Side-chain changes in a minibinder against a Flavobacterium YchJ-like protein

The target is a YchJ-like middle NTF2-like domain-containing protein from Flavobacterium, possibly a single domain of it: MEKSRLMENKCFCDTGLLFKDCCGLYLEGNQKAPSALALMRSRYSAYATHNADYLLETTYIAERKYYSKSEILKWATSNRWQKLEILSFTESTVEFKAYFLNAENKPQTHYEFSTFKFENGAWFYVDGKFE

The starting minibinder is: SKEEAKALIKAHQRRINELIDILKENKGKFPSKGLEEYYQRERKETKRKLKALYREYGIDAPLF

Here is the predicted structure of the unmutated complex.
């Protein structure tokens, strides 16, 4: 029932679509994200919905050792996610800004140039450059 | 201190950014395989140090 209320809201990733018709498709596991851009949008929505399992599963296997489920969940739940802004993208890269309020309720902006890899029929996050 | 850790985190991230660029710009063009492997190892080690700082000081990791 909590899932159905969320599914009727606008998607967190700011496509203007309902969550159920956008990132919800991927977060439910019914479909794989069809592009690096769609994957990036779904990962932002996974932070906003506290889905640490999705974030680990969509991280490239060689990079997963750098992440812990509890740390991801702590960060996701400590922040109030506000907006995702896509600056540019290619087949395998996405440049974006994520806007959120931190634990002290102060506005923060995270810029990143992220790299993705398509392997075995799925897209995975590899790494990112940021300041 | 936490402030010192934040400064180190920034420095490590700048180094990771540099190493990503070095590895990308020189792919297939390194003068030796040993030099490429050196930079690959440095990136991995820098990433490990970075993650350890986030964990040790309870600082929020950035969005991916």
């Amino acid at each position: 029932m909590e899932k159905s209320r969320l599914m009727e809201n606008k998607c967190f990733c700011d496509t203007g679509l309902l969550f159920k018709d956008c990132c919800g498709l991927y977060l439910e596991g019914n479909q794989k994200a069809p592009s690096a851009l769609a994957l990036m949008r779904s990962r932002y929505s996974a932070y906003a919905t506290h889905n640490a399992d999705y974030l680990l599963e969509t991280t490239y296997i060689a990079e997963r050792k750098y992440y812990s489920k509890s740390e991801i969940l702590k960060w996701a739940t400590s922040n109030r996610w506000q907006k995702l802004e896509i600056l540019s993208f290619t087949e395998s890269t996405v440049e974006f800004k994520a806007y959120f309020l931190n634990a002290e309720n102060k506005p923060q902006t995270h810029y990143e140039f992220s790299t993705f890899k398509f392997e075995n029929g799925a897209w995975f996050y590899v790494d990112g450059k940021f300041e | 201190s936490k402030e010192e850790a934040k400064a180190l985190i920034k420095a490590h991230q700048r180094r990771i950014n540099e190493l990503i660029d070095i590895l990308k710009e020189n792919k297939g063009k390194f003068p030796s395989k040993g030099l490429e492997e050196y930079y690959q190892r440095e990136r991995k080690e820098t990433k490990r140090k970075l993650k350890a700082l986030y964990r040790e000081y309870g600082i929020d990791a950035p969005l991916f």

Every structure and every shift in binding described here comes from prediction, not from measurement.

1. In the binder's tail loop, Ala61 makes a backbone hydrogen bond to the target's Trp75. Is predicted binding lower or higher after A61I? Lower. The candidate has no reliable bound pose, so its contacts cannot explain why. Perhaps the tail of this starting design has trouble accommodating a larger, branched side chain.

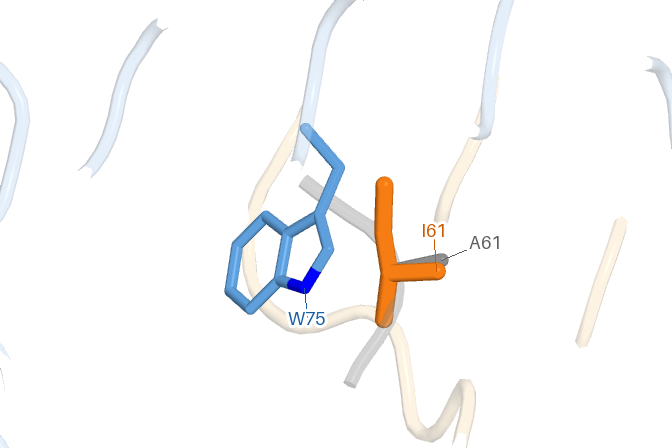
A61I beside the target's Trp75, with the old side chain in gray, the new one in orange and the target residue in blue. In every panel, a dashed line is a polar contact in that particular model; the description keeps to bonds found in a majority of the models.

2. Does A61V, a smaller branched residue at the same link to the target's Trp75, undermine what the starting design does well? Yes, predicted binding falls. Again the binder cannot be placed with confidence, and being a carbon shorter than isoleucine is apparently not enough in this setting.

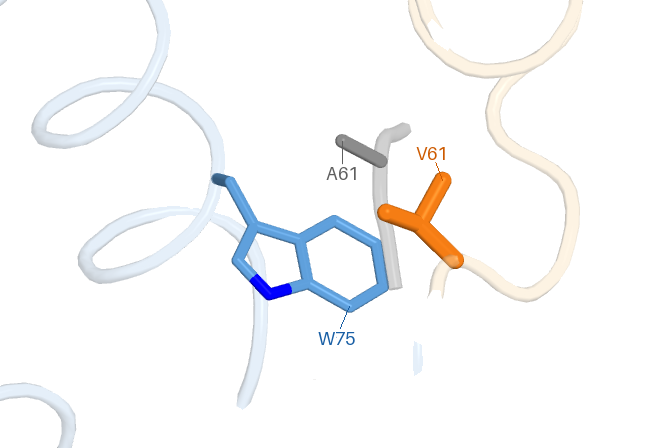
A61V, shown with the target's Trp75.

3. A61Y puts an aromatic ring where alanine bonds through the backbone to the target's Trp75. Does it reduce affinity? Yes, predicted affinity seems to decrease, and no dependable pose emerges. Isoleucine, valine and tyrosine all add bulk, which may be what the starting design tolerates poorly here. Ala61 stays.

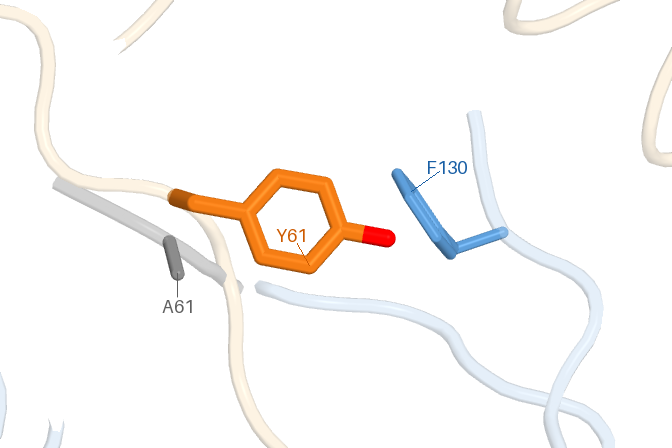
A61Y, shown with the target's Phe130.

4. Asn17, on the binder's first helix, rests against the target's Lys129 and hydrogen bonds to the backbone of Phe130. What does N17V mean for binding? Reduced binding is predicted, with the pose left uncertain. Valine's side chain cannot form a hydrogen bond, so losing the link to the target's backbone is a likely cause.

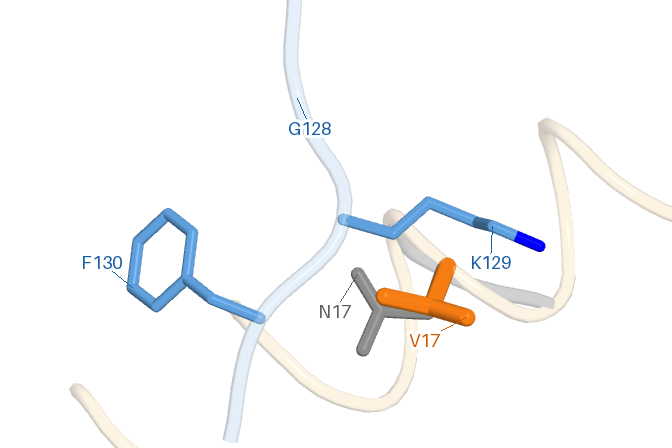
N17V laid onto the earlier design's pose, with the target's Gly128, Lys129 and Phe130.

5. A turn along that helix, Ile20 lies against Asp127 and Lys129 on a target strand. Is binding expected to be lower or higher after I20H? Lower, so the starting design remains the running best. There is no trustworthy pose to inspect, but a flat, polar ring plausibly covers this strand less well than isoleucine. Even charged residues offer carbon atoms for nonpolar contact.

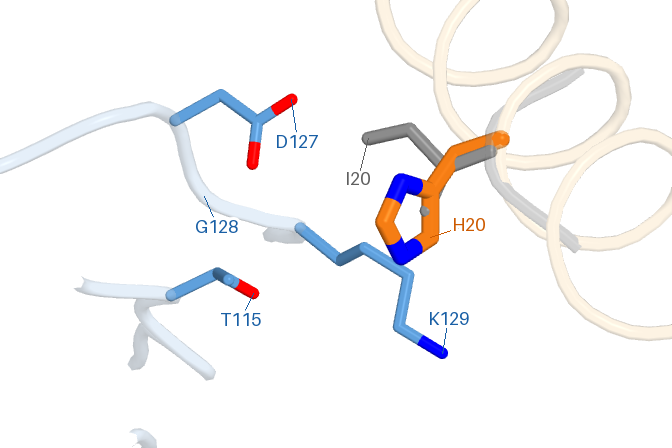
I20H laid onto the earlier design's pose, with the target's Thr115, Asp127, Gly128 and Lys129.

6. Lys24, further along the binder's first helix, has no lasting contact with the target. Does K24L undermine the running best? No, it builds on it, with a large predicted gain. Leu24 settles against the target's Phe113 and Thr115, probably burying strand surface that suits a nonpolar side chain better than a charged one. The binder's Ile20 and Asp21 add packing against the target's Gly128 and Lys129 respectively, and its Lys47 hydrogen bonds to Tyr67, though its Asp60 leaves Trp75. K24L is carried forward.

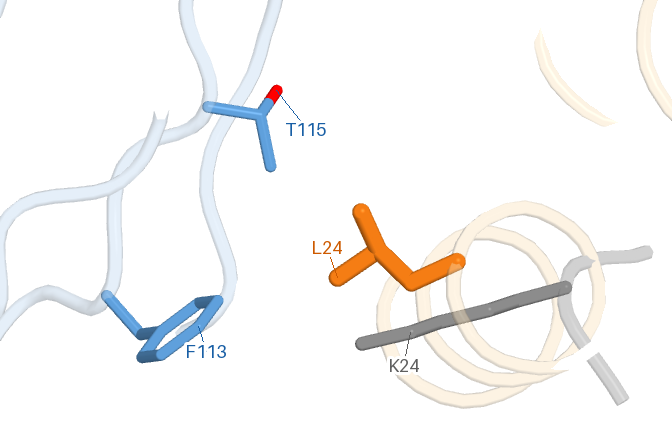
K24L, shown with the target's Phe113 and Thr115.

7. On the binder's second helix, Lys44 leans on the target's Tyr66 and shares a backbone hydrogen bond with it. Does K44H reduce affinity? No, predicted affinity seems to increase. His44 stays against Tyr66 and hydrogen bonds to the target's Glu63, suggesting that a compact, polar ring can serve both neighbours. Elsewhere, the binder's Asp60 gains a salt bridge to the target's Lys74, while its Lys47 loses the bond to Tyr67. This candidate becomes the running best.

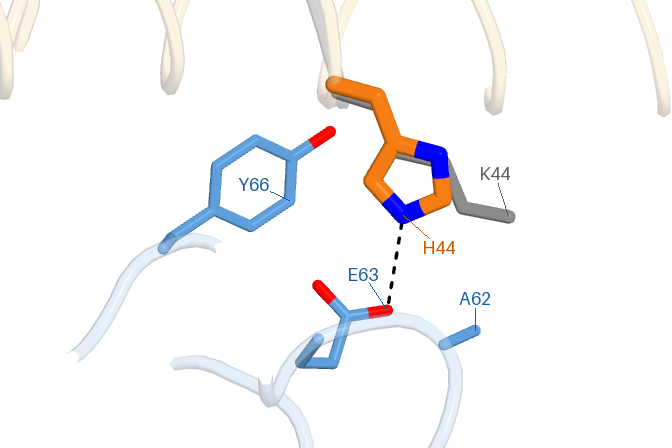
K44H, shown with the target's Ala62, Glu63 and Tyr66.

8. The binder's Leu24 now covers the target's Phe113 and Thr115. What follows for binding from L24F? A predicted reduction. Phe24 meets the target's Thr93 instead of either former partner. The patch seems to select for shape as well as nonpolar character, and a rigid ring may not fit where leucine does. Leu24 is kept.

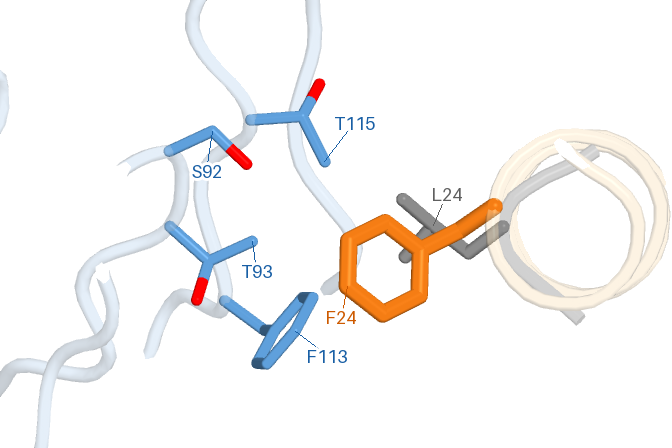
L24F, shown with the target's Ser92, Thr93, Phe113 and Thr115.

9. Lys51 on the binder's second helix touches the target's Tyr66, and Asp60 in its tail pairs with the target's Lys74. Is predicted binding lower or higher after K51F/D60Q? Higher, and both changes join the running best. Phe51 lies against both Tyr66 and Tyr67 of the target, while Gln60 trades the salt bridge for contact with Trp75. The binder's Lys47 gains a salt bridge to Glu63 and packing against Asp127, and its Leu63 a backbone hydrogen bond to Trp75; its Arg55 and Phe64 lose packing against Glu71 and Tyr47 respectively. Aromatic contact or a better seated tail could be responsible, but the changes arrive together and neither can claim the credit.

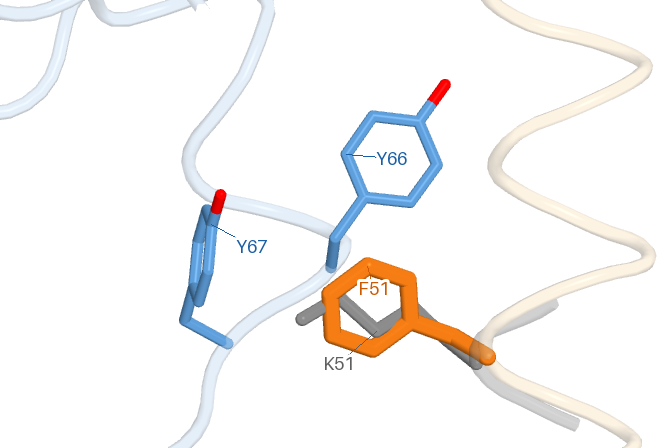
K51F, shown with the target's Tyr66 and Tyr67.

10. Gln13, on the binder's first helix, hydrogen bonds to the backbone of the target's Gly128 and touches Phe130. Does Q13W undermine what the running best does well? Yes, and the predicted loss is large. Trp13 contacts the target's Phe130 and Glu131, but the bond to Gly128 is gone. The binder's Pro62 also leaves His110, although its His44 gains a hydrogen bond to Tyr66. Extra surface apparently cannot replace a well placed amide, and Gln13 stays.

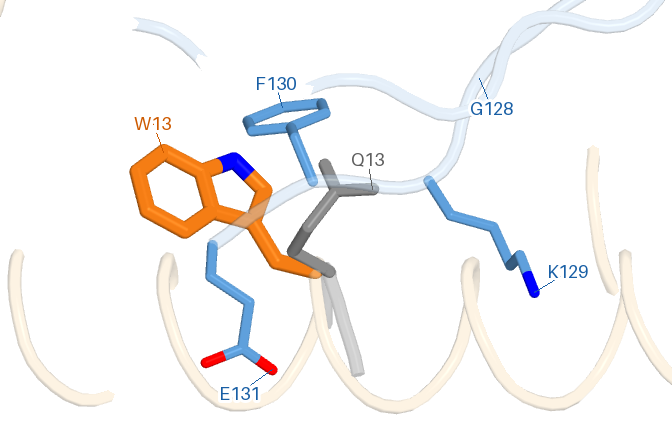
Q13W, shown with the target's Gly128, Lys129, Phe130 and Glu131.

11. In the binder's tail, Ala61 now only grazes the target's Trp75. Nearby Leu63 nestles among the target's Tyr67, Glu71, Ile72 and Trp75, with backbone hydrogen bonds to Tyr47 and Trp75. Does A61V/L63Y reduce affinity? No, predicted affinity seems steady, and the running best stands. Val61 likewise just brushes Trp75. Tyr63 keeps leucine's packing partners, hydrogen bonds to Glu71 and exchanges the backbone bond to Tyr47 for packing. The binder's His44 adds a hydrogen bond to Tyr66, and its Pro62 loses His110. Gains and losses may cancel, though this candidate alone cannot separate the two changes.

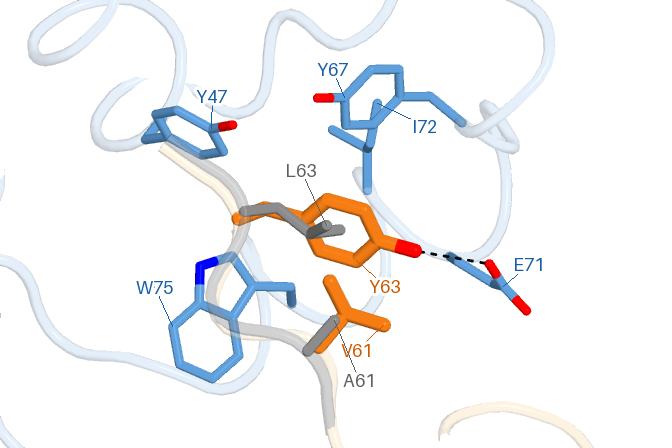
A61V/L63Y, shown with the target's Tyr47, Tyr67, Glu71, Ile72 and Trp75.

12. What is the consequence of L63Y alone, replacing that same leucine among the target's Tyr67, Glu71, Ile72 and Trp75? Essentially unaltered binding is predicted, so Leu63 stays. Tyr63 again hydrogen bonds to Glu71 and rests against Tyr47, but gives up Ile72 and the backbone bond to Tyr47. The site appears to accept either large side chain. Comparison with the previous candidate also suggests that Val61 costs little here, although it hurts the starting design: a change's effect can depend on the rest of the binder.

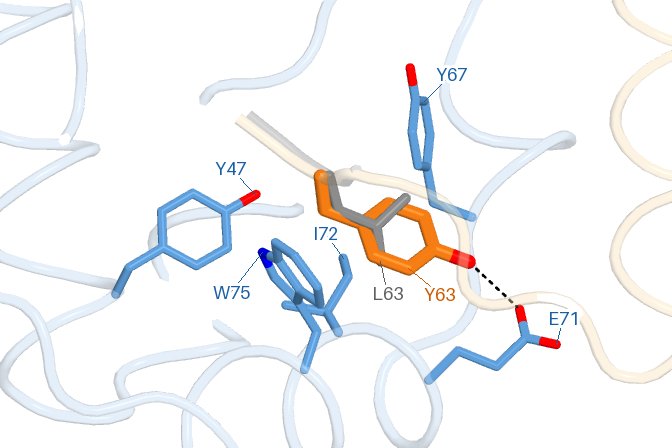
L63Y, shown with the target's Tyr47, Tyr67, Glu71, Ile72 and Trp75.

13. The binder's Phe51 sits against the target's Tyr66 and Tyr67. Is computed binding lower or higher after F51M? Neither; it is essentially the same, and Phe51 is retained. Met51 scarcely reaches Tyr66. The binder's Lys47 loses its salt bridge to Glu63 and its packing against Asp127, and its Phe64 loses a backbone hydrogen bond to the target's Arg43. These losses do not explain the level result, which cautions against crediting the ring alone for the K51F/D60Q gain.

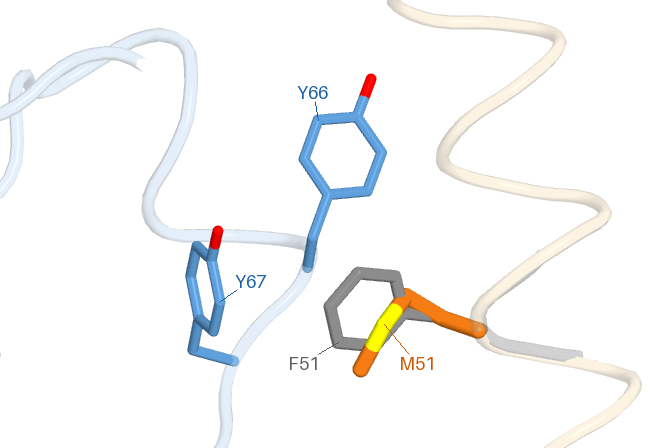
F51M, shown with the target's Tyr66 and Tyr67.

14. The binder's Ile20 spans the target's Asp127, Gly128 and Lys129. Does I20A undercut the running best? Yes, predicted binding drops sharply. Ala20 keeps no stable contact, and its helix neighbours suffer too: Gln13 loses its bond to the target's Gly128, Asp21 its packing against Lys129, and Leu24 its contact with Phe113. New contacts from the binder's His44 and Arg55 do not compensate. Taken with I20H, this suggests that isoleucine's nonpolar bulk helps seat the whole first helix. Ile20 stays.

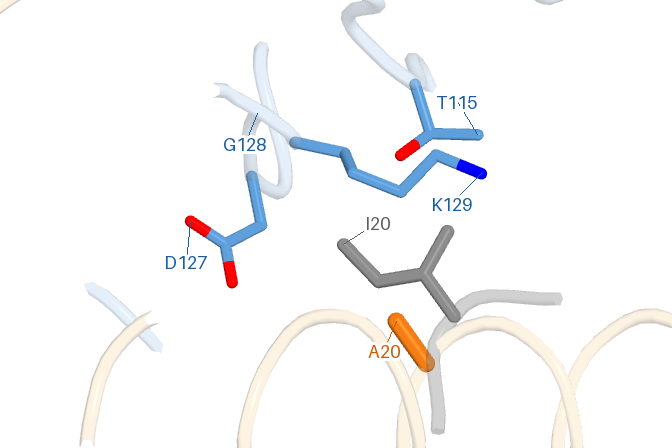
I20A, shown with the target's Thr115, Asp127, Gly128 and Lys129.

15. Pro62, in the binder's tail, touches the target's His110 and Phe130. Does P62A reduce affinity? No, modelled affinity seems to hold. Ala62 contacts the target's Trp75 instead, and the binder's His44 adds a hydrogen bond to Tyr66. The new contacts may offset the old, so proline's rigid ring appears dispensable. The running best is unchanged.

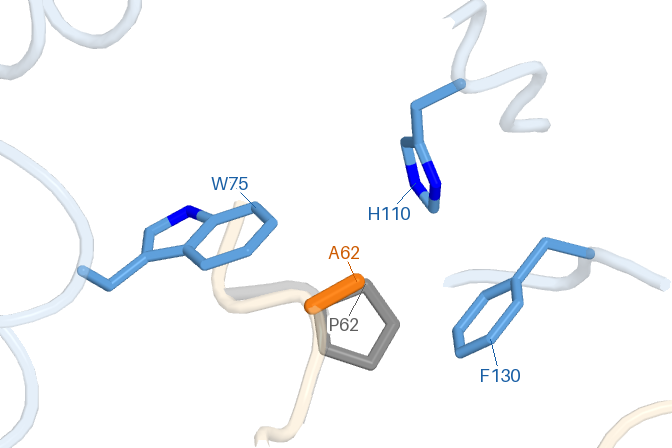
P62A, shown with the target's Trp75, His110 and Phe130.

16. The binder's Asn17 still lies against the target's Lys129 and hydrogen bonds to the backbone of Phe130. What does N17D do to binding? The prediction is greatly reduced binding, so Asn17 stays. Asp17 forms a salt bridge with Lys129, but the backbone bond disappears and the binder shifts. Its Gln13 loses Gly128 and Phe130, and its Ile20 loses Asp127, while its His44 and Tyr54 pick up contacts. Aspartate, like valine, lacks asparagine's side-chain hydrogen bond donor, which probably matters more here than an added charge pair.

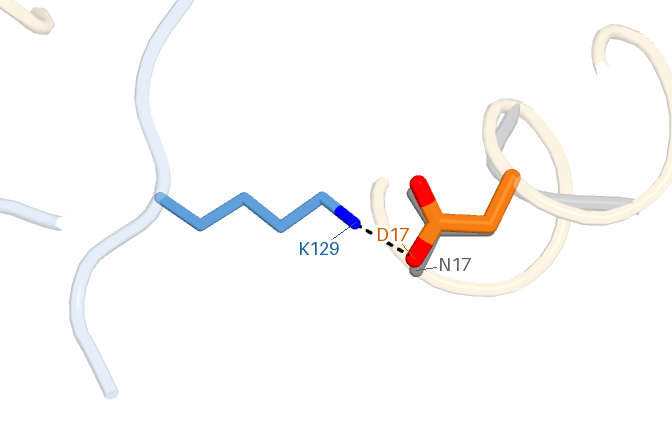
N17D, with the old binder laid onto the new pose and the target's Lys129 drawn.

17. Arg55, on the binder's second helix, forms a salt bridge with the target's Glu71 and hydrogen bonds to the backbone of Tyr66. Is predicted binding lower or higher after R55N? Neither; it is about the same, and the change is not kept. Asn55 makes only glancing contact with Glu71. The binder's His44 adds contacts with Ala62 and Tyr66, and its Leu63 trades packing against Glu71 for Tyr47. These adjustments may compensate, or the salt bridge may simply contribute little.

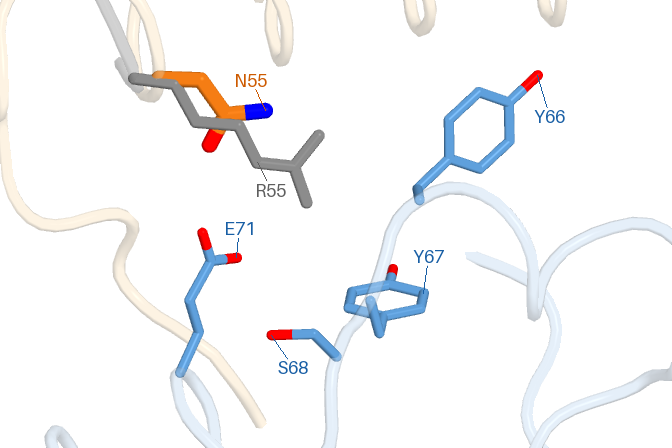
R55N, shown with the target's Tyr66, Tyr67, Ser68 and Glu71.

The best design overall is candidate 9, which carries K24L/K44H/K51F/D60Q. It has a confidently modelled interface and is predicted to bind far better than the start. Its sequence is: SKEEAKALIKAHQRRINELIDILLENKGKFPSKGLEEYYQRERHETKRKLFALYREYGIQAPLF

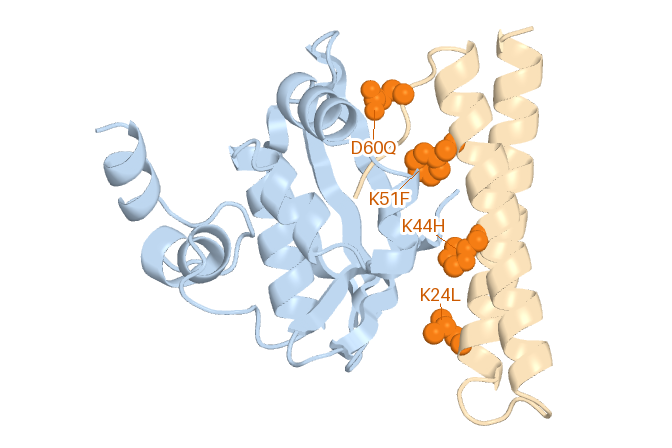
The whole final complex, with the target in pale blue, the binder in pale orange and the side chains of K24L/K44H/K51F/D60Q as orange spheres.

What, then, does this target want from a binder? Along the target's stretch from Asp127 to Phe130, the predictions favor a first helix with amides that bond to the backbone, Gln13 and Asn17, beside the nonpolar bulk of Ile20. The binder's Asp21 pairs with the target's Lys129, though no candidate tests it. Leucine at binder position 24, covering the target's Phe113 and Thr115, gives the largest predicted gain.

On the second helix, the predictions favor histidine at position 44, against the target's Glu63 and Tyr66, and they favor Phe51 together with the tail's Gln60, although methionine serves about as well at 51. The binder's Arg43 and Lys47 pair with the target's Glu63 and Asp127, and its Phe64 sits among the target's Trp75, Trp81, Phe96, Ala98 and His110. These positions suggest a need for positive charge and a terminal aromatic ring, but none is varied. Binder positions 55, 62 and 63 are more forgiving, accepting asparagine, alanine and tyrosine respectively.

The predictions disfavor trading the first helix's amides for bulk, nonpolar character or charge, shrinking Ile20 or making it polar, and putting phenylalanine at position 24. Alanine is the safest choice at binder position 61, where larger residues lower predicted binding in the starting design and valine brings no gain later.